Q: What are the two sequences?

A: The target is a GRAM domain-containing protein from Shewanella: MATEYIRSTHAIVHKGMARADGRLTLTEEALCFEPLNKGFGLGPYRLPLGDIIKVETYSLPPFIPEGIKVSLSDGSYRRFVMMDAQGWARLLQETLGA

The starting design is a 66-residue minibinder: LPDLTEREFQIHYMRVAIAFEQFFNGDISFDDLARNVQAEEGQMSPNDRRRLERIIVAGMRRYFAQ

Modelled complex:
């Protein structure tokens, strides 16, 4: 089955001492992260758009590229580091407001 | 090693940047940080290494000047 998506990018997730490269894909139904190497224990993640209550950019220390923080209805959140984080945040905010 | 495309360079840079965040948060040791930086630099031409190092130095100067 061909995967229909709105936008897809290389992204990195991290938690504690672990990090994983993967592919972040926005579809009409969900924001999905598929890790390149599942042995790191980070992902896959599927965040249904209906569960997302807020998307904001976040910055690491001054020289580090930006990412997005996706807040979920259960009080949890997920961070993703990618190129053009502001564009991703705007796209997600628009998609949620549609 | 040939020079990276801009996309490839940014991916390597993102990995280094996350290692720095993990180090500043206390999640990894300085030795772990050094290993992570060296691993990414091992995939880079001399030109790309110099570029990365300039970015790191500039960022550290901003960080400590605040």
């Amino acid at each position: 089955m061909a995967t229909e998506y709105i936008r897809s990018t290389h992204a990195i997730v991290h938690k504690g001492m672990a990090r994983a490269d993967g592919r972040l894909t926005l579809t009409e139904e969900a924001l999905c992260f598929e890790p390149l190497n599942k042995g790191f224990g980070l992902g896959p993640y599927r965040l249904p758009l209906g569960d997302i209550i807020k998307v904001e950019t976040y910055s690491l220390p001054p020289f580090i590229p930006e990412g997005i923080k996706v807040s979920l209805s259960d009080g949890s959140y997920r961070r993703f580091v990618m190129m053009d984080a502001q564009g991703w945040a705007r796209l997600l905010q628009e998609t949620l407001g549609a | 090693l040939p020079d990276l495309t801009e996309r490839e360079f940014q991916i390597h840079y993102m990995r280094v940047a996350i290692a720095f965040e993990q180090f500043f948060n206390g999640d990894i040791s300085f030795d772990d940080l050094a290993r992570n930086v060296q691993a990414e630099e091992g995939q880079m031409s001399p030109n790309d290494r110099r570029r990365l190092e300039r970015i790191i130095v500039a960022g550290m100067r901003r960080y400590f000047a605040q």

Q: What is the site like?

A: It combines target strands bearing H10, I12, H14, R19, D21 and V81 with loops around M17, M82 and M83, and a hydrophobic loop from L60 to P65. The binder's first helix makes most of the contacts. All structures and binding outcomes here are computed, with no experiment behind them.

Q: Is Q22L, in the binder's first helix, a predicted upgrade or downgrade?

A: A downgrade. Q22 hydrogen-bonds to the backbone of target G16 and A18, which a leucine side chain cannot do. L22 rests against target M17 instead, and binder D27 loses contact with target G16. The hydrophobic contact apparently does not repay the lost bonds.

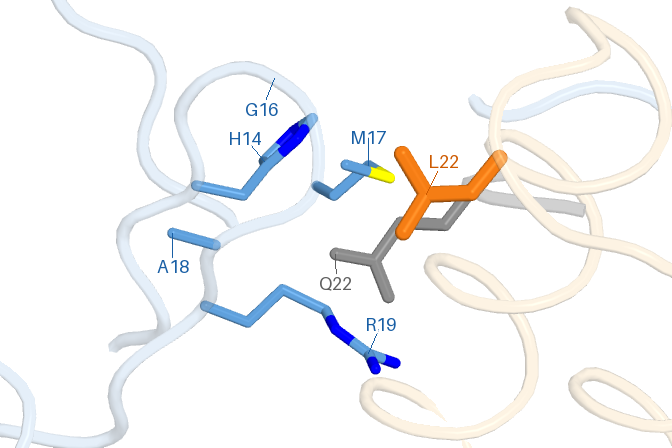
Q22L near target G16, M17 and A18, with the old side chain gray, the new one orange and target residues blue. In every panel, a dashed line is a polar contact in that particular model; a bond that most other predictions lack is treated as absent in the text.

Q: Claim: Y13L/F64L and the parent sequence, the best design so far, are predicted to bind about equally. True or false?

A: True. In the first helix, Y13 lies against target F63 and P65, while leucine keeps only P65. Binder position 64, in the third helix, has no lasting target contact either way. The pair is not carried forward.

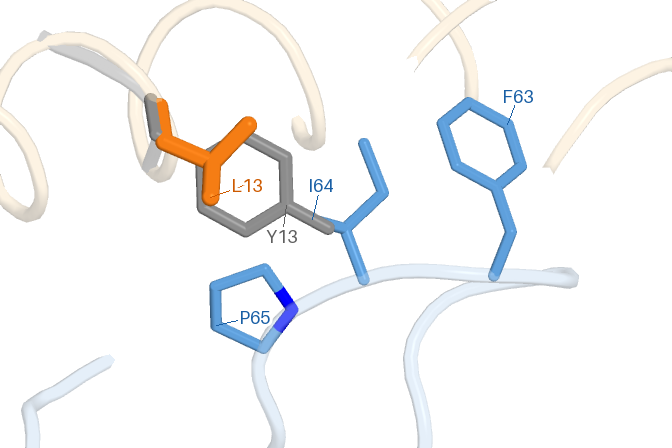
Y13L beside target F63, I64 and P65.

Q: Can A17E/Y63F out-bind the parent sequence in the predictions?

A: No, it falls far short, with no reliable placement on the target. In the parent, binder A17 sits against target P65, and binder Y63, in the third helix, against target P61 and P62. A larger, charged glutamate may not fit that nonpolar spot, but the tyrosine's hydroxyl goes at the same time, so the blame is uncertain.

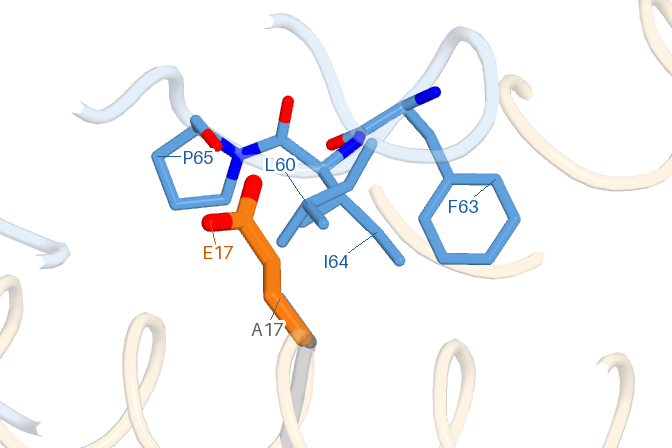
A17E laid onto the earlier design's pose, near target L60, F63 and P65.

Q: Is E21A/Y63R predicted to be beneficial, detrimental or neutral?

A: Beneficial, and it becomes the parent sequence. E21, in the first helix, lies against target L60, whereas alanine only grazes L60 and P61. Binder R63 keeps the tyrosine's contact with target P62 but not P61. Taking a charge away from a hydrophobic loop could help, though neither mutation can be credited alone.

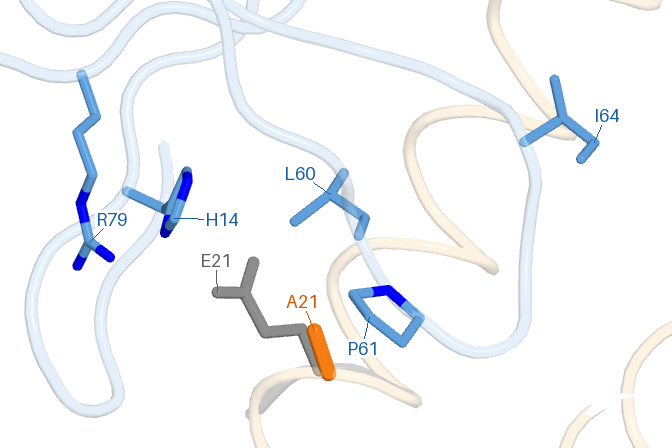
E21A near target L60, P61 and I64.

Q: Is Y13L/E53R expected to be a better binder than this new parent sequence?

A: No, they are on par, and the parent stays. Binder Y13 now hydrogen-bonds to the backbone of target I64 as well as touching F63 and P65, and leucine retains only P65. Binder position 53, in the third helix, makes no stable target contact with either charge. The contacts do not explain the tie.

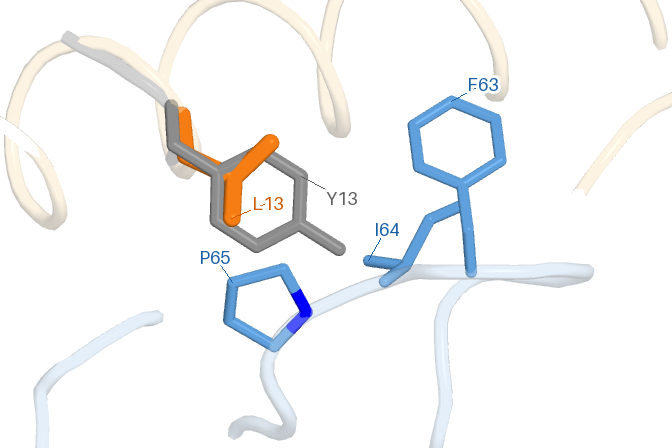
Y13L next to target F63, I64 and P65.

Q: For predicted binding, is R15L/G59M an upgrade or a downgrade?

A: A large downgrade, leaving no trustworthy bound structure. R15, in the first helix, forms a salt bridge with target D21 that leucine cannot make. G59, in the binder's third helix, just brushes target P62 and F63, where methionine might crowd the loop. Either mutation could be responsible.

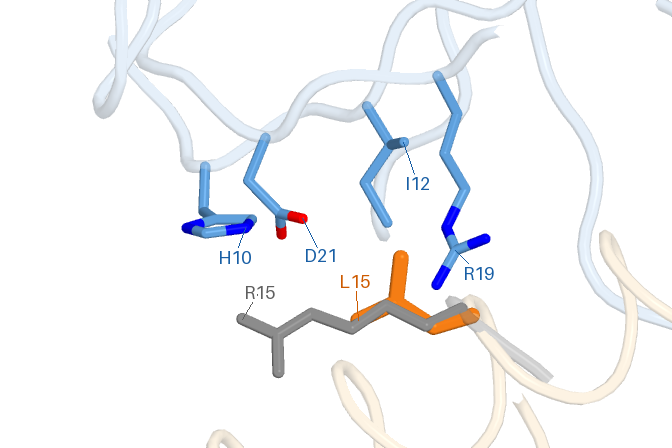
R15L laid onto the earlier design's pose, near target I12, R19 and D21.

Q: True or false: M14L and the parent sequence bind about equally in the model?

A: False; the variant binds worse. M14, in the first helix, nestles against target V81 and M82, while leucine meets M82 and M83. Binder Y13 gains target M83, but binder I28 loses target M17, and Q22 shifts a backbone hydrogen bond from target A18 to M17. Flexible, unbranched methionine probably reaches toward the strand more easily.

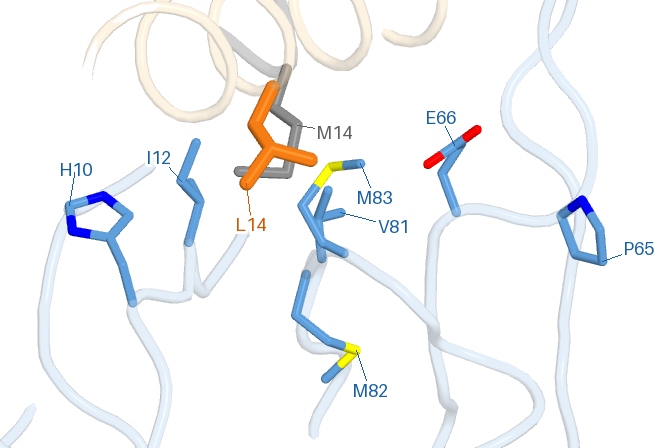
M14L among target I12, V81, M82 and M83.

Q: Is Y13F predicted to out-bind the parent sequence?

A: No, it ties, so tyrosine stays. Phenylalanine keeps the contacts with target F63 and P65 but lacks the hydrogen bond to the I64 backbone, and binder R15 gains packing against target D21. The hydroxyl seems dispensable here.

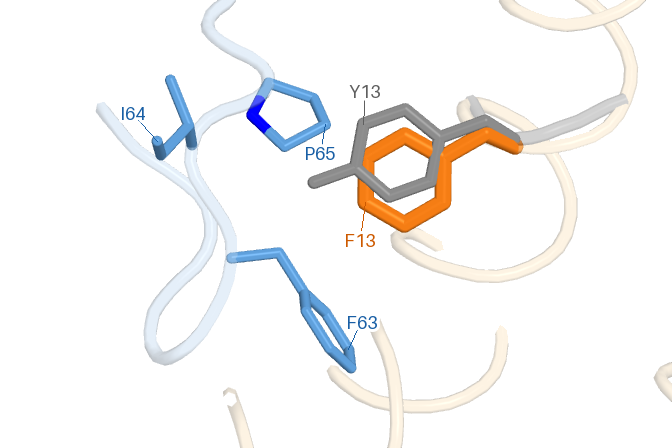
Y13F alongside target F63, I64 and P65.

Q: Which label do the predictions give I55E, in the binder's third helix: beneficial, detrimental or neutral?

A: Beneficial, so it joins E21A/Y63R in the parent sequence. I55 only skims target F63, and glutamate skims F63 and I64, while binder M14 gains contact with target P65. The gain may come indirectly, from how the binder settles against the loop, since such faint contacts at position 55 explain little.

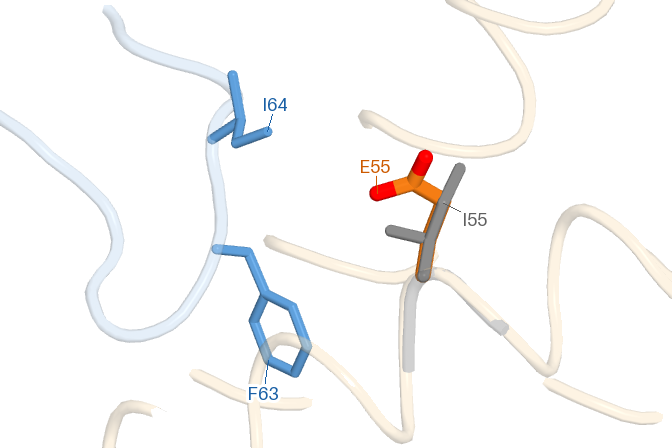
I55E near target F63 and I64.

Q: Does R7E, early in the first helix, make a better binder in the model?

A: No, a poorer one. R7 is close to the like-charged target R23, but glutamate forms no salt bridge there and lies against target M83. Binder I56 and M60 gain contacts with the hydrophobic loop, while Y13 loses target P65 and its bond to I64, and R15 loses its packing on target I12. That rearrangement may outweigh any relief of repulsion.

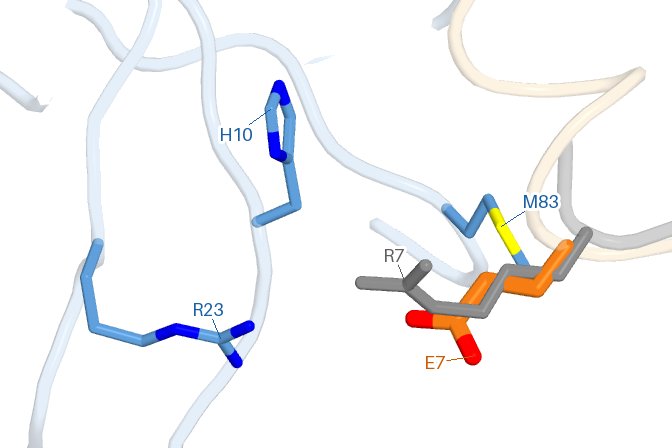
R7E near target H10, R23 and M83.

Q: Is R7E/Y13L an expected upgrade or downgrade?

A: A downgrade. Binder E7 hardly reaches target M83, and L13 keeps target F63 but loses P65 and the I64 hydrogen bond. Binder E40 gains a salt bridge with target R19, and I56 gains target F63, but R15 loses target I12 and A17 loses target L60. The new contacts apparently cannot offset the losses along the first helix.

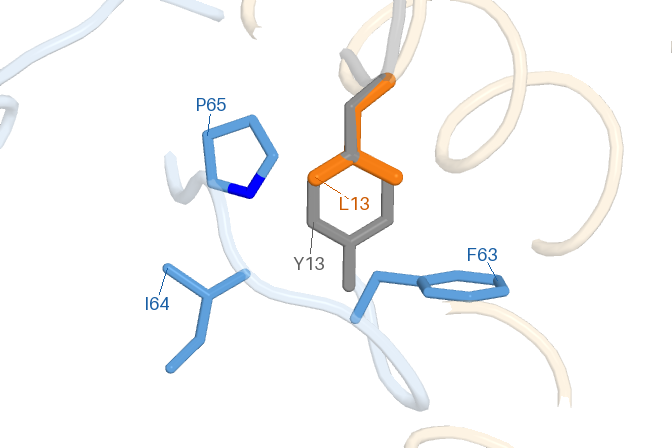
Y13L close to target F63, I64 and P65.

Q: Claim: Y13L alone is predicted to bind about as well as the parent sequence. True or false?

A: False; it binds far worse. Leucine holds on to target P65 but gives up F63 and the I64 hydrogen bond. Since Y13F ties on the previous parent, the missing ring is the likelier cause. Yet the same contacts are lost in Y13L/E53R, which also ties there, so the cost seems to depend on the surrounding sequence.

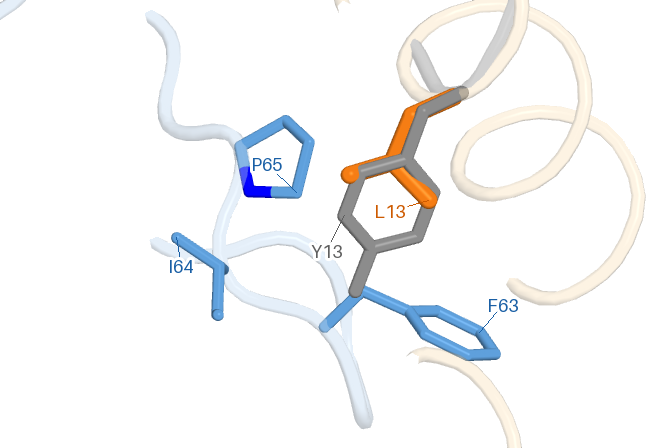
Y13L shown with target F63, I64 and P65.

Q: Can R15A beat the parent sequence in predicted binding?

A: No, it falls far short, and its position on the target becomes uncertain. Binder R15 lays its long side chain against target I12 and pairs its charge with D21. Alanine has neither the reach nor the charge. This suggests that losing R15 could be enough to explain R15L/G59M.

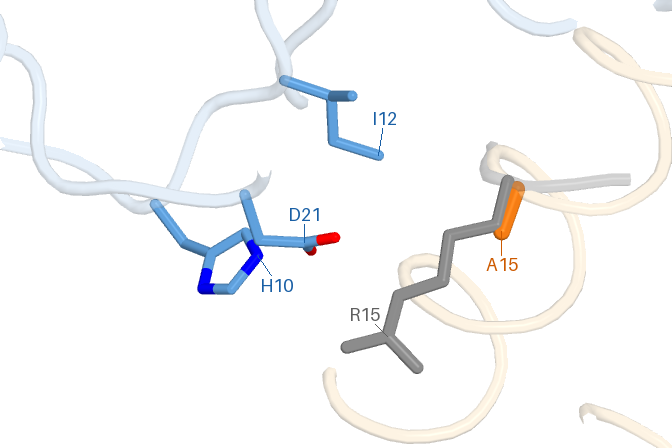
R15A laid onto the earlier design's pose, near target H10, I12 and D21.

Q: In the model, is E53R alone beneficial, detrimental or neutral?

A: Strongly detrimental, although neither side chain steadily touches the target. Binder I56 gains target F63, but Y13 loses its bond to target I64, A17 loses target L60, and binder R62 loses a hydrogen bond to the backbone of target P62. The effect looks indirect. The contacts leave it unclear why two mutations that each hurt this parent tie when combined on the previous one.

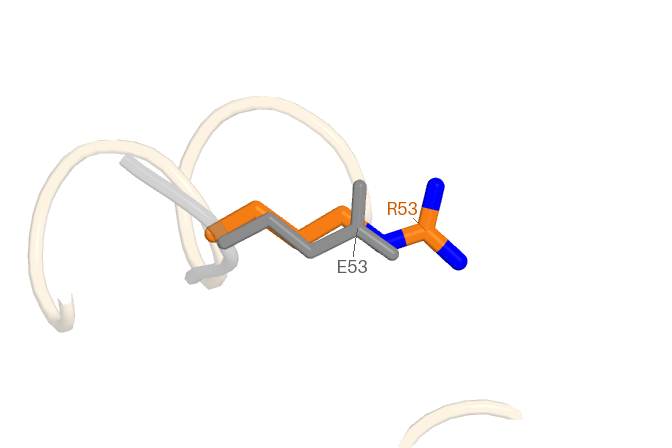
E53R, with no target residue close enough to be drawn.

Q: Is the R15N design predicted to be a better binder than the parent sequence?

A: No, it is a far poorer one, with no dependable binding arrangement. Asparagine is polar but short and uncharged, so it cannot replace the salt bridge to target D21 and is ill suited to covering I12. Polarity alone seems insufficient.

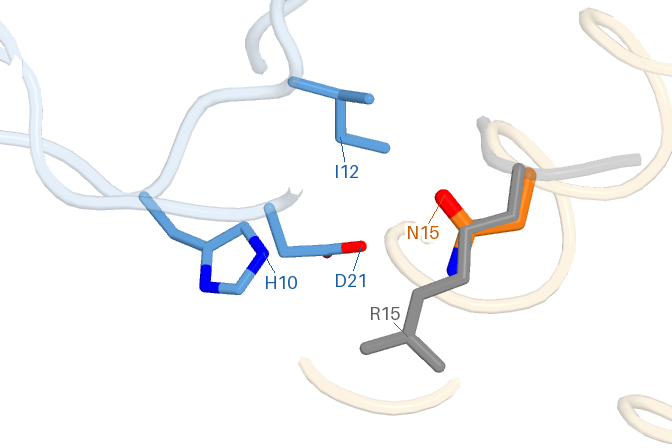
R15N laid onto the earlier design's pose, beside target H10, I12 and D21.

Q: Do the predictions make Q10W, in the first helix, an upgrade or a downgrade?

A: A large downgrade. Glutamine and tryptophan both lie against target M83. Binder R15 gains packing on target D21, while A17 loses target L60. The bulky ring may nudge the helix out of place, but these small changes do not account for the size of the drop.

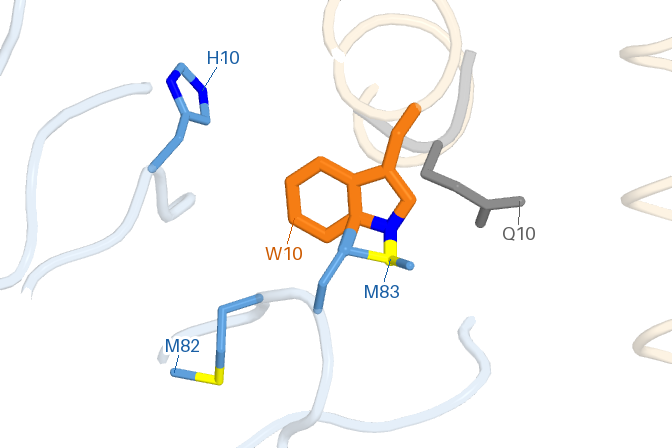
Q10W near target H10, M82 and M83.

Q: Which design is best overall?

A: E21A/I55E/Y63R, which has a confidently modelled interface and is predicted to bind far better than the start: LPDLTEREFQIHYMRVAIAFAQFFNGDISFDDLARNVQAEEGQMSPNDRRRLEREIVAGMRRRFAQ

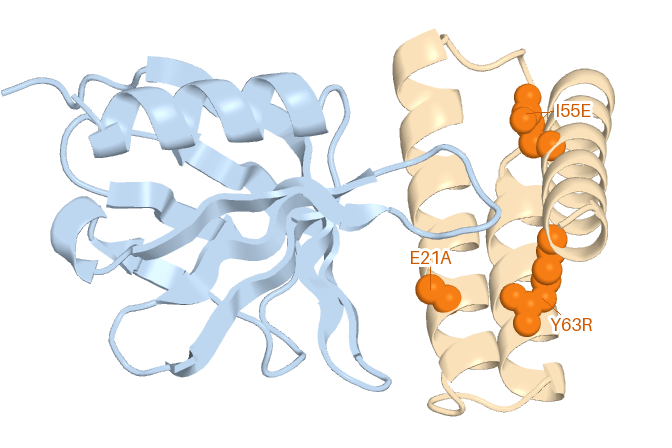
The whole final complex, with the target pale blue, the binder pale orange and side chains that differ from the start as orange spheres.

Q: What does this target want from a binder?

A: The predictions favor a helix that spans the strands and the hydrophobic loop, with polar anchors. They favor arginine at binder position 15 for target D21 and I12, glutamine at 22 for the backbone of target G16 and A18, and methionine at 14 for target V81 and M82. At 13, an aromatic ring against target F63 and P65 is the safest choice. Binder A17 fits against the same loop, while I11, I18, F20 and N36 also contribute contacts but are never varied.

Around that core, the predictions favor glutamate at binder position 55, and alanine at 21 together with arginine at 63. They argue against replacing R15, leucine at 14 or 22, tryptophan at 10, and charge reversal at 7 or, on its own, at 53. Leucine at 13 is risky, as are the pairs A17E/Y63F and R15L/G59M.